# Minibinder edits against a YlmC/YmxH family sporulation protein

The starting design is a 64-residue minibinder that lays its first strand and third helix against the target, a YlmC/YmxH family sporulation protein from Mycoplasmatota (possibly a single domain of it). All structures and effects on binding described here are computed, and none has been checked by experiment.

Target sequence: MLLSELADKDVINEKDGSKIGKITDVEIDTNTGNITSIKVQAGMKIMQLVTRKDATRIPWQNIIKIGNDVIIVDYSYHGKTLKQSSN

Starting design: VSIITIDLEKLNRRELRSYLRIIAKAIPGPIARKLEAAAEAEEDEEGEEKAEEAFVELLISQKS

A model of the two together, with the target as the first chain:
């Protein structure tokens, strides 16, 4: 499998079947050689500011399957999605 | 530095080989040997494909 083929796969959330986006980055722990997470970006963004804010980080353990055409993940909000804390 | 981020959109071939070499030293087994071989491959189209294949195999090997 080519890297370009991997990067072109759609990332699908198993919980609701929605398309999260495509992989743009992979984080690796060089001490263990383990992949720690991937970054997934929803669609193409022309402006750098929007692109920087649209990336979704998915822990590697949440990736269920790398298929021929799609990557299946189990993604949900692991914390609260708040603009400010309601403390 | 223990965490690296590999940009799949602007992947630099020399950077990829450096990452593969670093990762190969961190893991044991046949995947490590494949990463080392890919990092030492010729800087041509075939060597480039070997480096990319080795990286993808690393990713897949961490999922069953």
């Amino acid at each position: 499998m080519l890297l370009s083929e991997l990067a072109d796969k759609d990332v699908i959330n198993e919980k609701d079947g929605s398309k999260i986006g495509k992989i743009t980055d992979v984080e690796i722990d060089t001490n263990t050689g383990n992949i720690t997470s991937i970054k997934v970006q929803a669609g193409m963004k022309i402006m750098q500011l929007v692109t920087r804010k649209d990336a979704t980080r998915i822990p590697w353990q949440n990736i269920i399957k790398i298929g021929n055409d799609v990557i299946i993940v189990d993604y949900s909000y692991h914390g609260k999605t708040l603009k400010q804390s309601s403390n | 530095v223990s965490i690296i981020t590999i940009d799949l959109e602007k992947l630099n071939r020399r950077e990829l080989r450096s990452y593969l070499r670093i990762i190969a030293k961190a893991i044991p087994g046949p995947i490590a040997r494949k990463l080392e071989a890919a990092a030492e491959a010729e800087e041509d189209e075939e060597g480039e494909e070997k480096a990319e294949e080795a990286f993808v195999e690393l990713l897949i090997s961490q999922k069953s």

The binder's strand pairs with a target strand, with the backbones of binder Ser2, Ile4, Ile6 and Leu8 hydrogen-bonded to those of target Thr30, Ile28, Val26 and Thr24, respectively. On the third helix, binder Phe55, Val56 and Leu59 cover a hydrophobic patch comprising target Met1, Leu3, Val26, Ile28 and Ile35, while binder Gln62 and Lys63 reach target Trp60. Each mutant is compared with the baseline, the best design up to that point, and all edits refer to the binder.

## 1. Mutant at positions 3 and 50

The pair p.Ile3Thr and p.Lys50Ala is predicted to be tolerated, leaving the baseline unchanged. In the binder's strand, Ile3 packs against target Ile28 and Asp29, whereas threonine only grazes that stretch. Threonine keeps the β-branched shape that suits a strand, which may be enough here. Helix position 50 has no persistent target contact with either side chain.

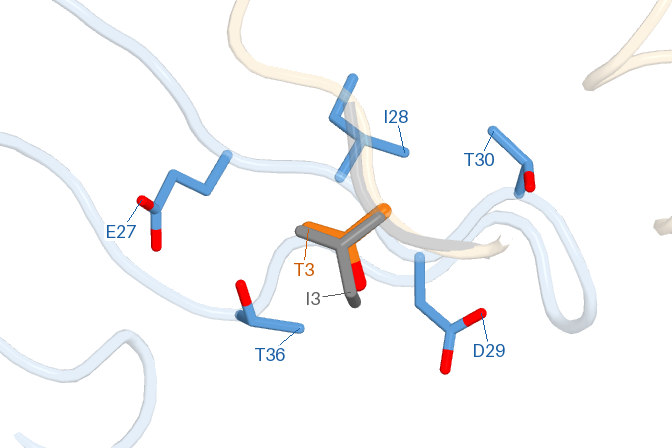
Close-up of p.Ile3Thr, with the old side chain in gray, the new one in orange, and target residues including Ile28 and Asp29 in blue. Throughout, dashed lines are the polar contacts of just the one model drawn; the description keeps to bonds found in a majority of the models.

## 2. Mutant at position 55

The edit p.Phe55Tyr is computed to be strongly unfavorable and is discarded. Binder Phe55 rests on target Leu3, Val26 and Ile28, but the mutant cannot be placed reliably on the target. Tyrosine adds only a hydroxyl, which probably finds neither room nor a hydrogen-bond partner among these nonpolar side chains.

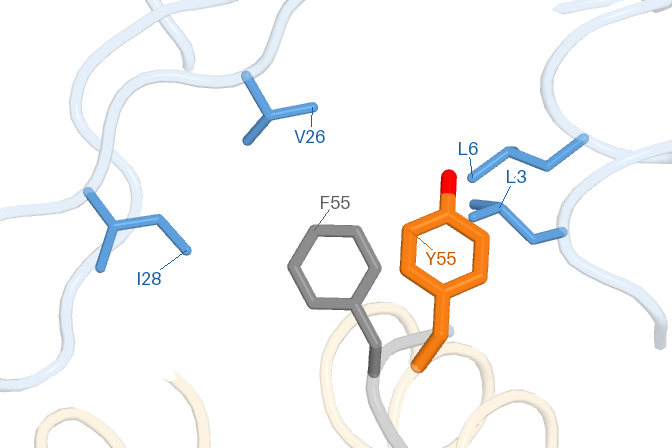
The p.Phe55Tyr edit, laid onto the baseline pose beside target Leu3, Leu6, Val26 and Ile28.

## 3. Mutant at positions 27 and 55

Together, p.Ile27Val and p.Phe55Gly are expected to hurt severely, and neither is kept. The binder's loop residue Ile27 normally touches target Gly33, and no dependable binding arrangement emerges for the mutant. Glycine would uncover the hydrophobic patch beneath binder Phe55 and could loosen the helix, although the two edits are not separated.

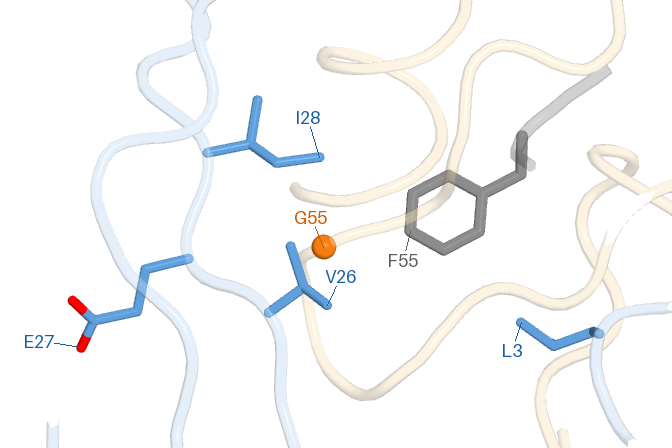
The p.Phe55Gly edit, superimposed on the baseline pose near target Leu3, Val26 and Ile28.

## 4. Mutant at position 52

With p.Glu52Leu, the modelled interaction stays about the same, so the baseline stands. Both side chains pack against target Leu3 from the third helix, suggesting that their aliphatic portions serve equally well. Elsewhere, binder Lys63 gains contact with target Ile66, and binder Leu8 loses contact with target Ala7.

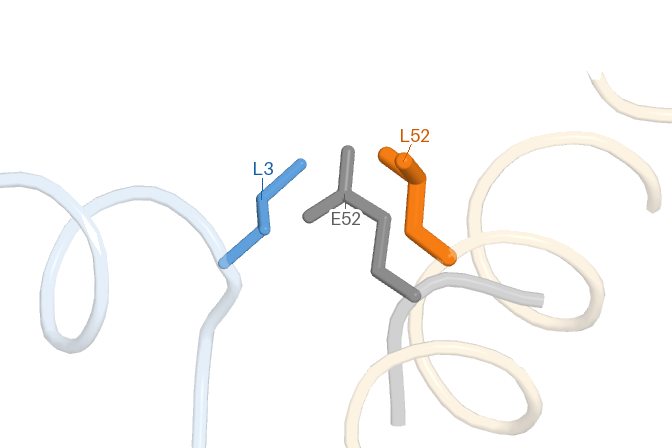
Close-up of p.Glu52Leu next to target Leu3.

## 5. Mutant at positions 59, 60 and 62

The combination of p.Leu59Ala, p.Ile60Val and p.Gln62Ser is predicted to be highly damaging and is set aside. In the baseline, binder Leu59 packs on target Val26 and Ile35, and binder Ile60 brushes target Met1. Binder Gln62 hydrogen-bonds to the backbone of target Gly33 and Ile35 and lies against target Trp60. The mutant's placement is uncertain, plausibly because shortening all three side chains strips support from this end of the helix.

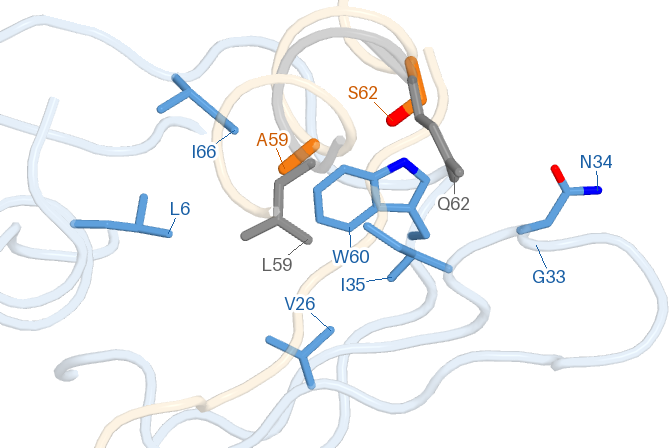
The p.Gln62Ser and p.Leu59Ala edits, overlaid on the baseline pose with target Val26, Gly33, Ile35 and Trp60.

## 6. Mutant at positions 2, 7 and 59

The edits p.Ser2Pro, p.Asp7Asn and p.Leu59Phe are computed to be favorable, and this mutant becomes the baseline. Binder Pro2 preserves the backbone bonding to target Thr30. Binder Asp7 sits near the like charge of target Asp25, whereas neutral asparagine hydrogen-bonds to it. Binder Phe59 keeps leucine's contacts with target Val26 and Ile35 and extends to target Leu6, Ile38, Trp60 and Ile66.

Binder Ile60 and Lys63 also reach target Ile66, while binder Ile6 and Leu8 lose some packing. Relief of charge repulsion and fuller filling of a hydrophobic pocket are both plausible contributors, but their shares are unknown.

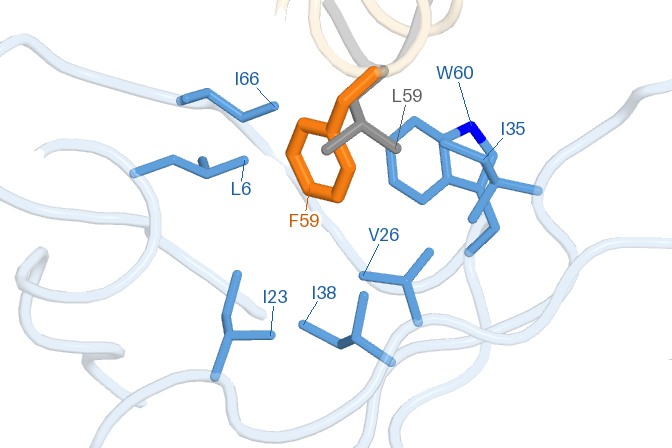
Close-up of p.Leu59Phe among target Leu6, Val26, Ile35, Ile38, Trp60 and Ile66.

## 7. Mutant at positions 27 and 52

Combining p.Ile27Asn with p.Glu52Ile is computed to be neutral, and the baseline is retained. Binder Asn27 still touches target Gly33 and adds a hydrogen bond to target Asn34, and binder Ile52 packs on target Leu3 as glutamate does. Binder Leu11 gains contact with target Leu3 and binder Ile23 with target Gly33, but binder Phe55 loses its contact with target Leu3. These gains and losses may cancel.

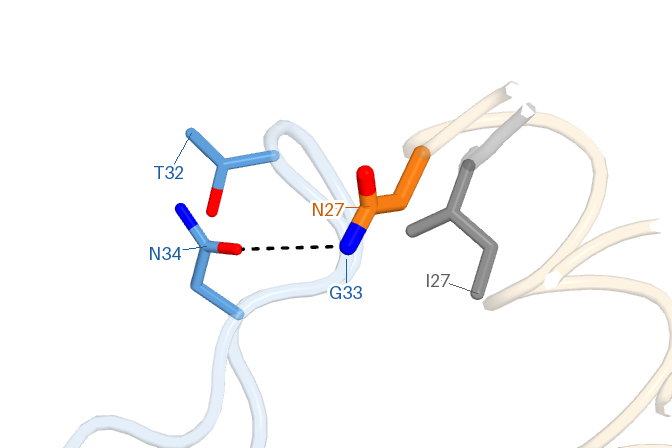
Close-up of p.Ile27Asn beside target Thr32, Gly33 and Asn34.

## 8. Mutant at position 6

The edit p.Ile6Val is expected neither to help nor to hurt, and is not adopted here. Either residue makes the backbone hydrogen bond to target Val26, and in the mutant binder Phe55 also packs on target Ile28. Strand pairing appears not to need isoleucine's extra carbon.

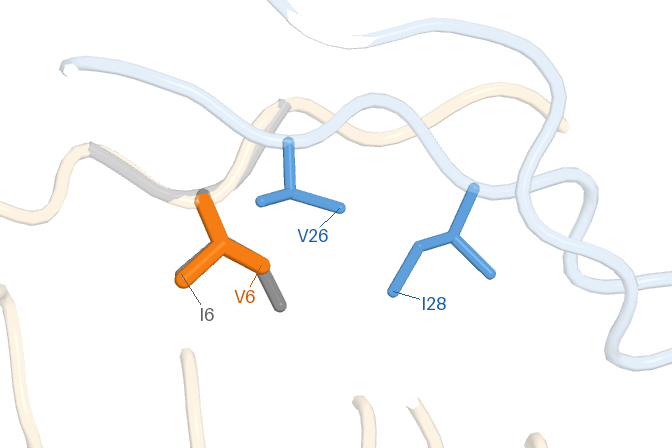
Close-up of p.Ile6Val with target Val26 and Ile28.

## 9. Mutant at positions 2, 52, 59 and 62

With p.Pro2Asn, p.Glu52Asp, p.Phe59Tyr and p.Gln62Leu, the modelled interaction gets much weaker, so the baseline holds. The complex is too uncertain to assign new contacts. Binder Tyr59 would bring a hydroxyl into the nonpolar pocket, and binder Leu62 could not make glutamine's side-chain hydrogen bonds to the target backbone. The changes beside target Thr30 (position 2) and target Leu3 (position 52) may also contribute.

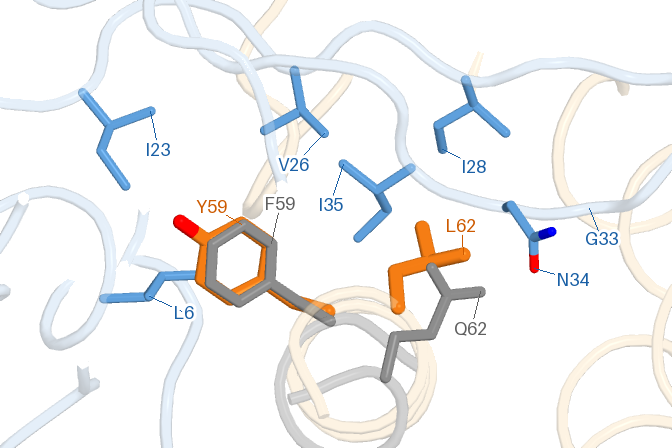
The p.Phe59Tyr and p.Gln62Leu edits, laid onto the baseline pose near target Leu6, Val26, Gly33 and Ile35.

## 10. Mutant at positions 4 and 7

The pair p.Ile4Leu and p.Asn7Tyr is computed to be very unfavorable and is not carried forward. In the baseline, binder Ile4 pairs with target Ile28 and packs against it and target Thr30, while binder Asn7 bonds to target Asp25. The mutant has no well-defined position on the target. Losing β-branching at position 4, adding bulk at position 7, or both could disturb the strand pairing.

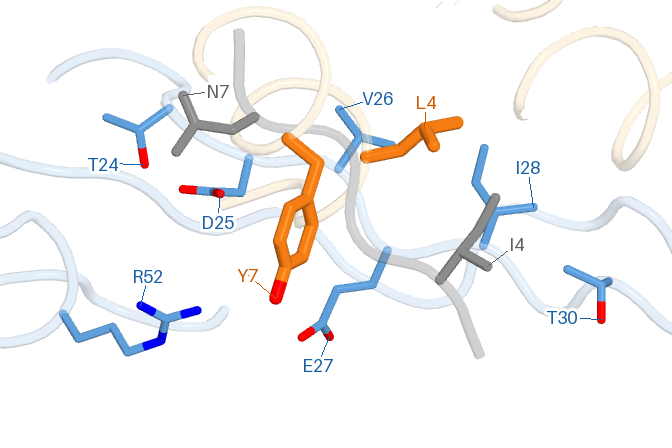
The p.Ile4Leu and p.Asn7Tyr edits, superimposed on the baseline pose along target Thr24 to Ile28 and Thr30.

## 11. Mutant at positions 3 and 58

The edits p.Ile3Thr and p.Leu58Phe are predicted to be advantageous, and both enter the baseline. Binder position 3 shifts its packing from target Asp29 to target Ile28. Binder Leu58 only skims target Ile28 and Gly33, whereas phenylalanine packs on target Ile28 and Ile35. The larger ring may cover this hydrophobic surface better, though it is not tested without the threonine.

Binder Pro2 also gains contact with target Asn31. Binder Leu8 loses target Leu3, and binder Gln62 loses target Gly33 and Asn34.

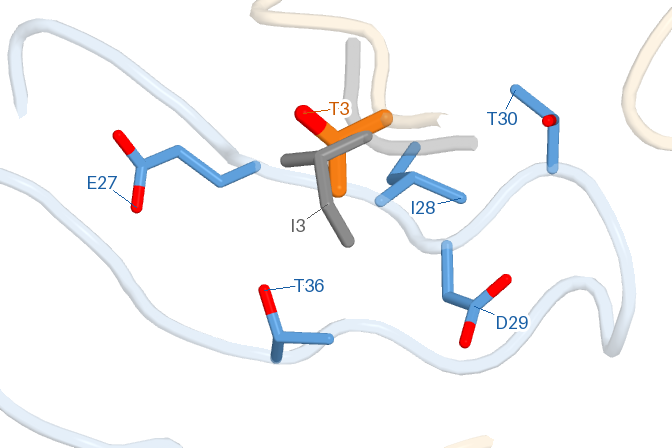
Close-up of p.Ile3Thr alongside target Glu27, Ile28, Asp29 and Thr30.

## 12. Mutant at positions 7, 9, 62 and 63

The set p.Asn7Ser, p.Glu9Lys, p.Gln62Ala and p.Lys63Arg is expected to hurt badly and is dropped. It alters both ends of the interface: binder Asn7 and Glu9 meet target Asp25 and Thr24, while binder Gln62 and Lys63 pack on target Trp60 and bond to the backbone of target Ile35 and Ile63, respectively. No trustworthy complex is obtained. Alanine cannot replace glutamine's side-chain bond, but the loss cannot be assigned to a single edit.

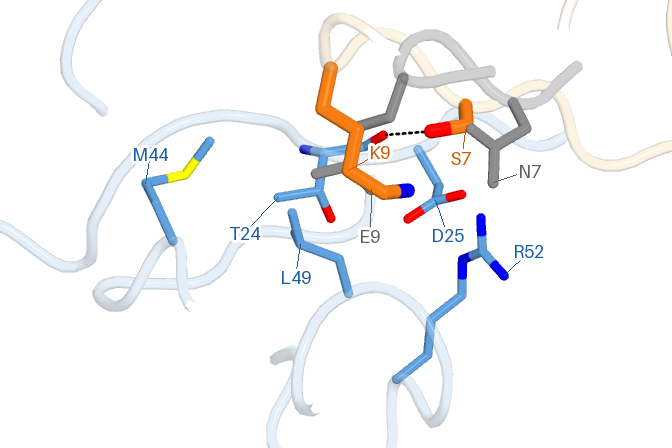
Close-up of p.Glu9Lys and p.Asn7Ser near target Thr24, Asp25 and Arg52.

## 13. Mutant at position 1

With p.Val1Ser, the modelled interaction gets much stronger, and the mutant takes over as the baseline. At the binder's N-terminus, valine makes only glancing contact with target Asp29, whereas serine hydrogen-bonds to it. A small hydroxyl-bearing side chain probably suits this carboxylate better than a nonpolar one. Binder Asn7 stops packing on target Asp25 but keeps its hydrogen bond.

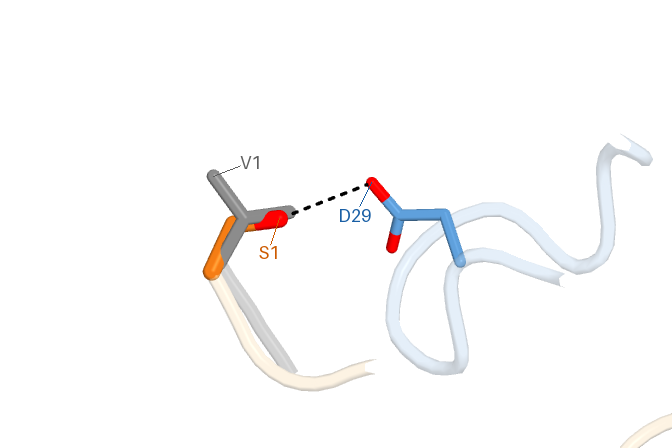
Close-up of p.Val1Ser beside target Asp29.

## 14. Mutant at position 1

The edit p.Ser1His is predicted to be damaging, so serine stays. Histidine loses the hydrogen bond and, like valine, scarcely contacts target Asp29. Polarity alone therefore seems insufficient, and the size and geometry of the donor probably matter too.

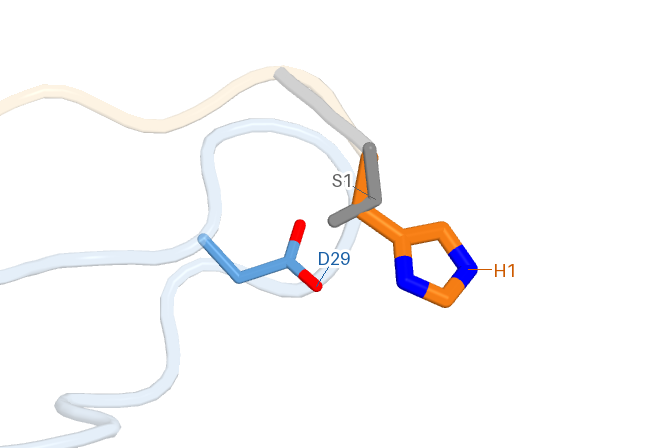
Close-up of p.Ser1His beside target Asp29.

## 15. Mutant at position 55

The edit p.Phe55Met is computed to be unfavorable, and the baseline keeps phenylalanine. Methionine retains contact with target Leu3 but not target Val26. Binder Phe59 gains target Leu3 while losing target Ile38 and Trp60. Binder Glu52 forms a hydrogen bond to the backbone of target Leu3, and binder Ser1 loses its bond to target Asp29. Taken with the tyrosine and glycine mutants, this suggests that the site prefers a rigid, wholly nonpolar ring.

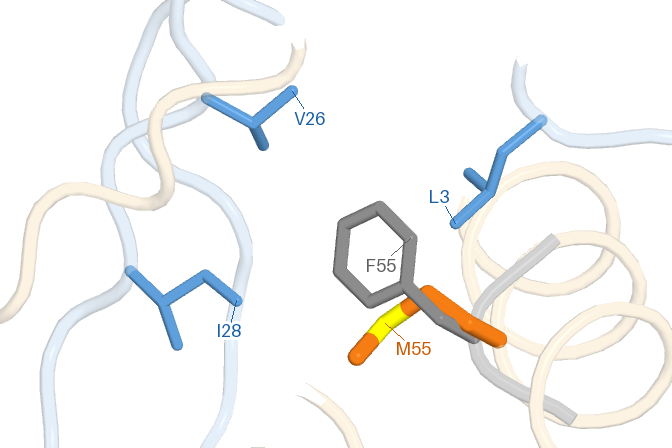
Close-up of p.Phe55Met against target Leu3, Val26 and Ile28.

## 16. Mutant at positions 6, 9, 12 and 13

Together, p.Ile6Val, p.Glu9Lys, p.Asn12Thr and p.Arg13Ala are expected to help, and all four join the baseline. Binder Val6 keeps the backbone bond to target Val26. Binder Glu9 packs on target Thr24, whereas lysine only brushes target Ala7, Ile23 and Thr24. Positions 12 and 13 make no lasting target contact before or after, and binder Asn7 loses its bond to target Asp25. The contacts do not explain the gain.

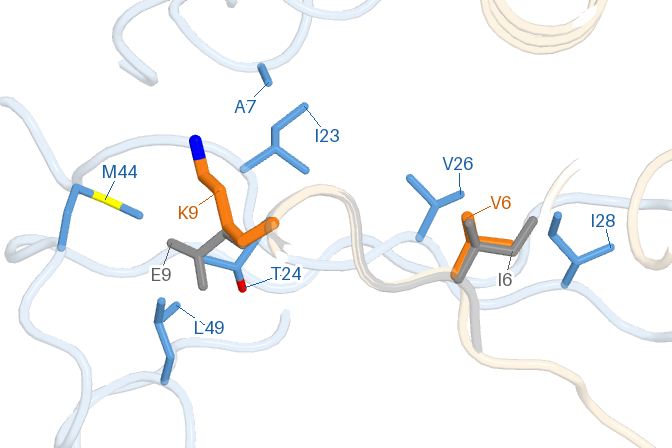
Close-up of p.Ile6Val and p.Glu9Lys with target Ala7, Ile23, Thr24, Val26 and Ile28.

## 17. Mutant at position 62

With p.Gln62Gly, the modelled interaction gets weaker, and glutamine is retained. Binder Gln62 hydrogen-bonds to the backbone of target Ile35 and packs on target Ile35 and Trp60, whereas glycine keeps only a faint contact with target Trp60. A new bond from binder Lys63 to the backbone of target Trp60 apparently does not compensate. Every earlier mutant that replaces Gln62 also fares poorly, consistent with a need for its long, polar side chain.

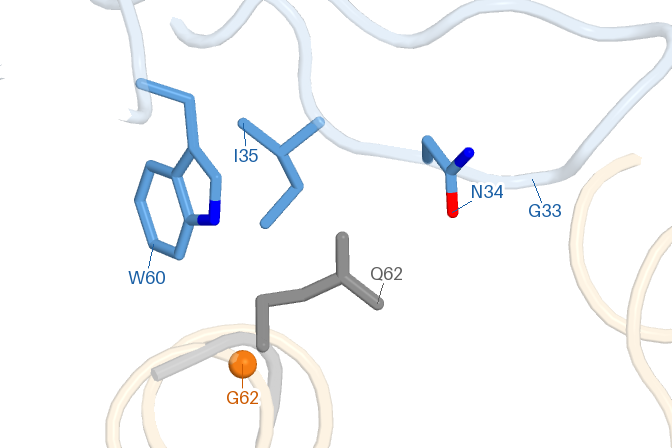
Close-up of p.Gln62Gly near target Gly33, Asn34, Ile35 and Trp60.

## Final design and what the predictions favor

The best design is mutant 16, which accumulates the edits of mutants 6, 11, 13 and 16. Its interface is modelled with confidence, and its predicted binding is far better than that of the starting design.

Final design: SPTITVNLKKLTARELRSYLRIIAKAIPGPIARKLEAAAEAEEDEEGEEKAEEAFVEFFISQKS

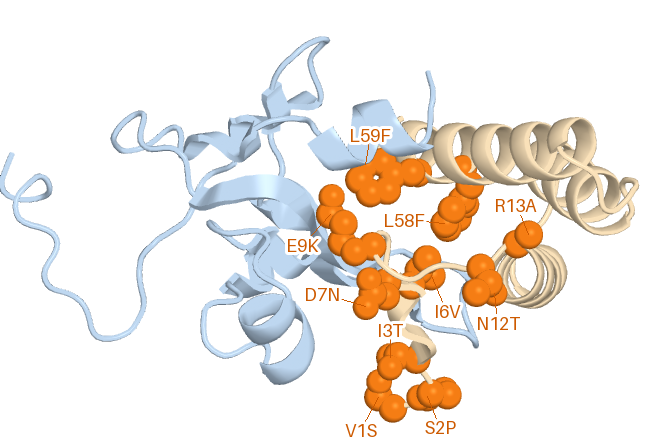
The final complex, with the target in pale blue, the binder in pale orange, and side chains that differ from the start as orange spheres.

The predictions favor a binder strand whose positions 2, 4, 6 and 8 pair with the target backbone from Thr30 to Thr24. The β-branched binder residues Thr3, Ile4 and Val6 suit this strand. Beside the target's acidic residues, small neutral polar side chains appear suitable: serine at binder position 1 near target Asp29, and asparagine at binder position 7 near target Asp25. Neither hydrogen bond is a steady feature of the final model, so their role is uncertain.

On the third helix, the predictions favor nonpolar rings over the target's hydrophobic face. Binder Phe55 covers target Leu3 and Val26, binder Phe58 covers target Ile28 and Ile35, and binder Phe59 fills the pocket lined by target Leu6, Ile38, Trp60 and Ile66. Of these, only Phe55 is tested by single edits. Binder Gln62 and Lys63 complete the interface with long side chains that pack on target Trp60 and hydrogen-bond to the target backbone. Binder position 52 is more permissive, accepting glutamate, leucine or isoleucine.

The changes predicted to be worth avoiding are tyrosine or methionine at binder position 55, valine or histidine at position 1, and removal of the side chain at position 62. Evidence from combined edits also argues, less firmly, against shrinking positions 55 and 59, adding a hydroxyl at position 59, or pairing leucine at position 4 with tyrosine at position 7.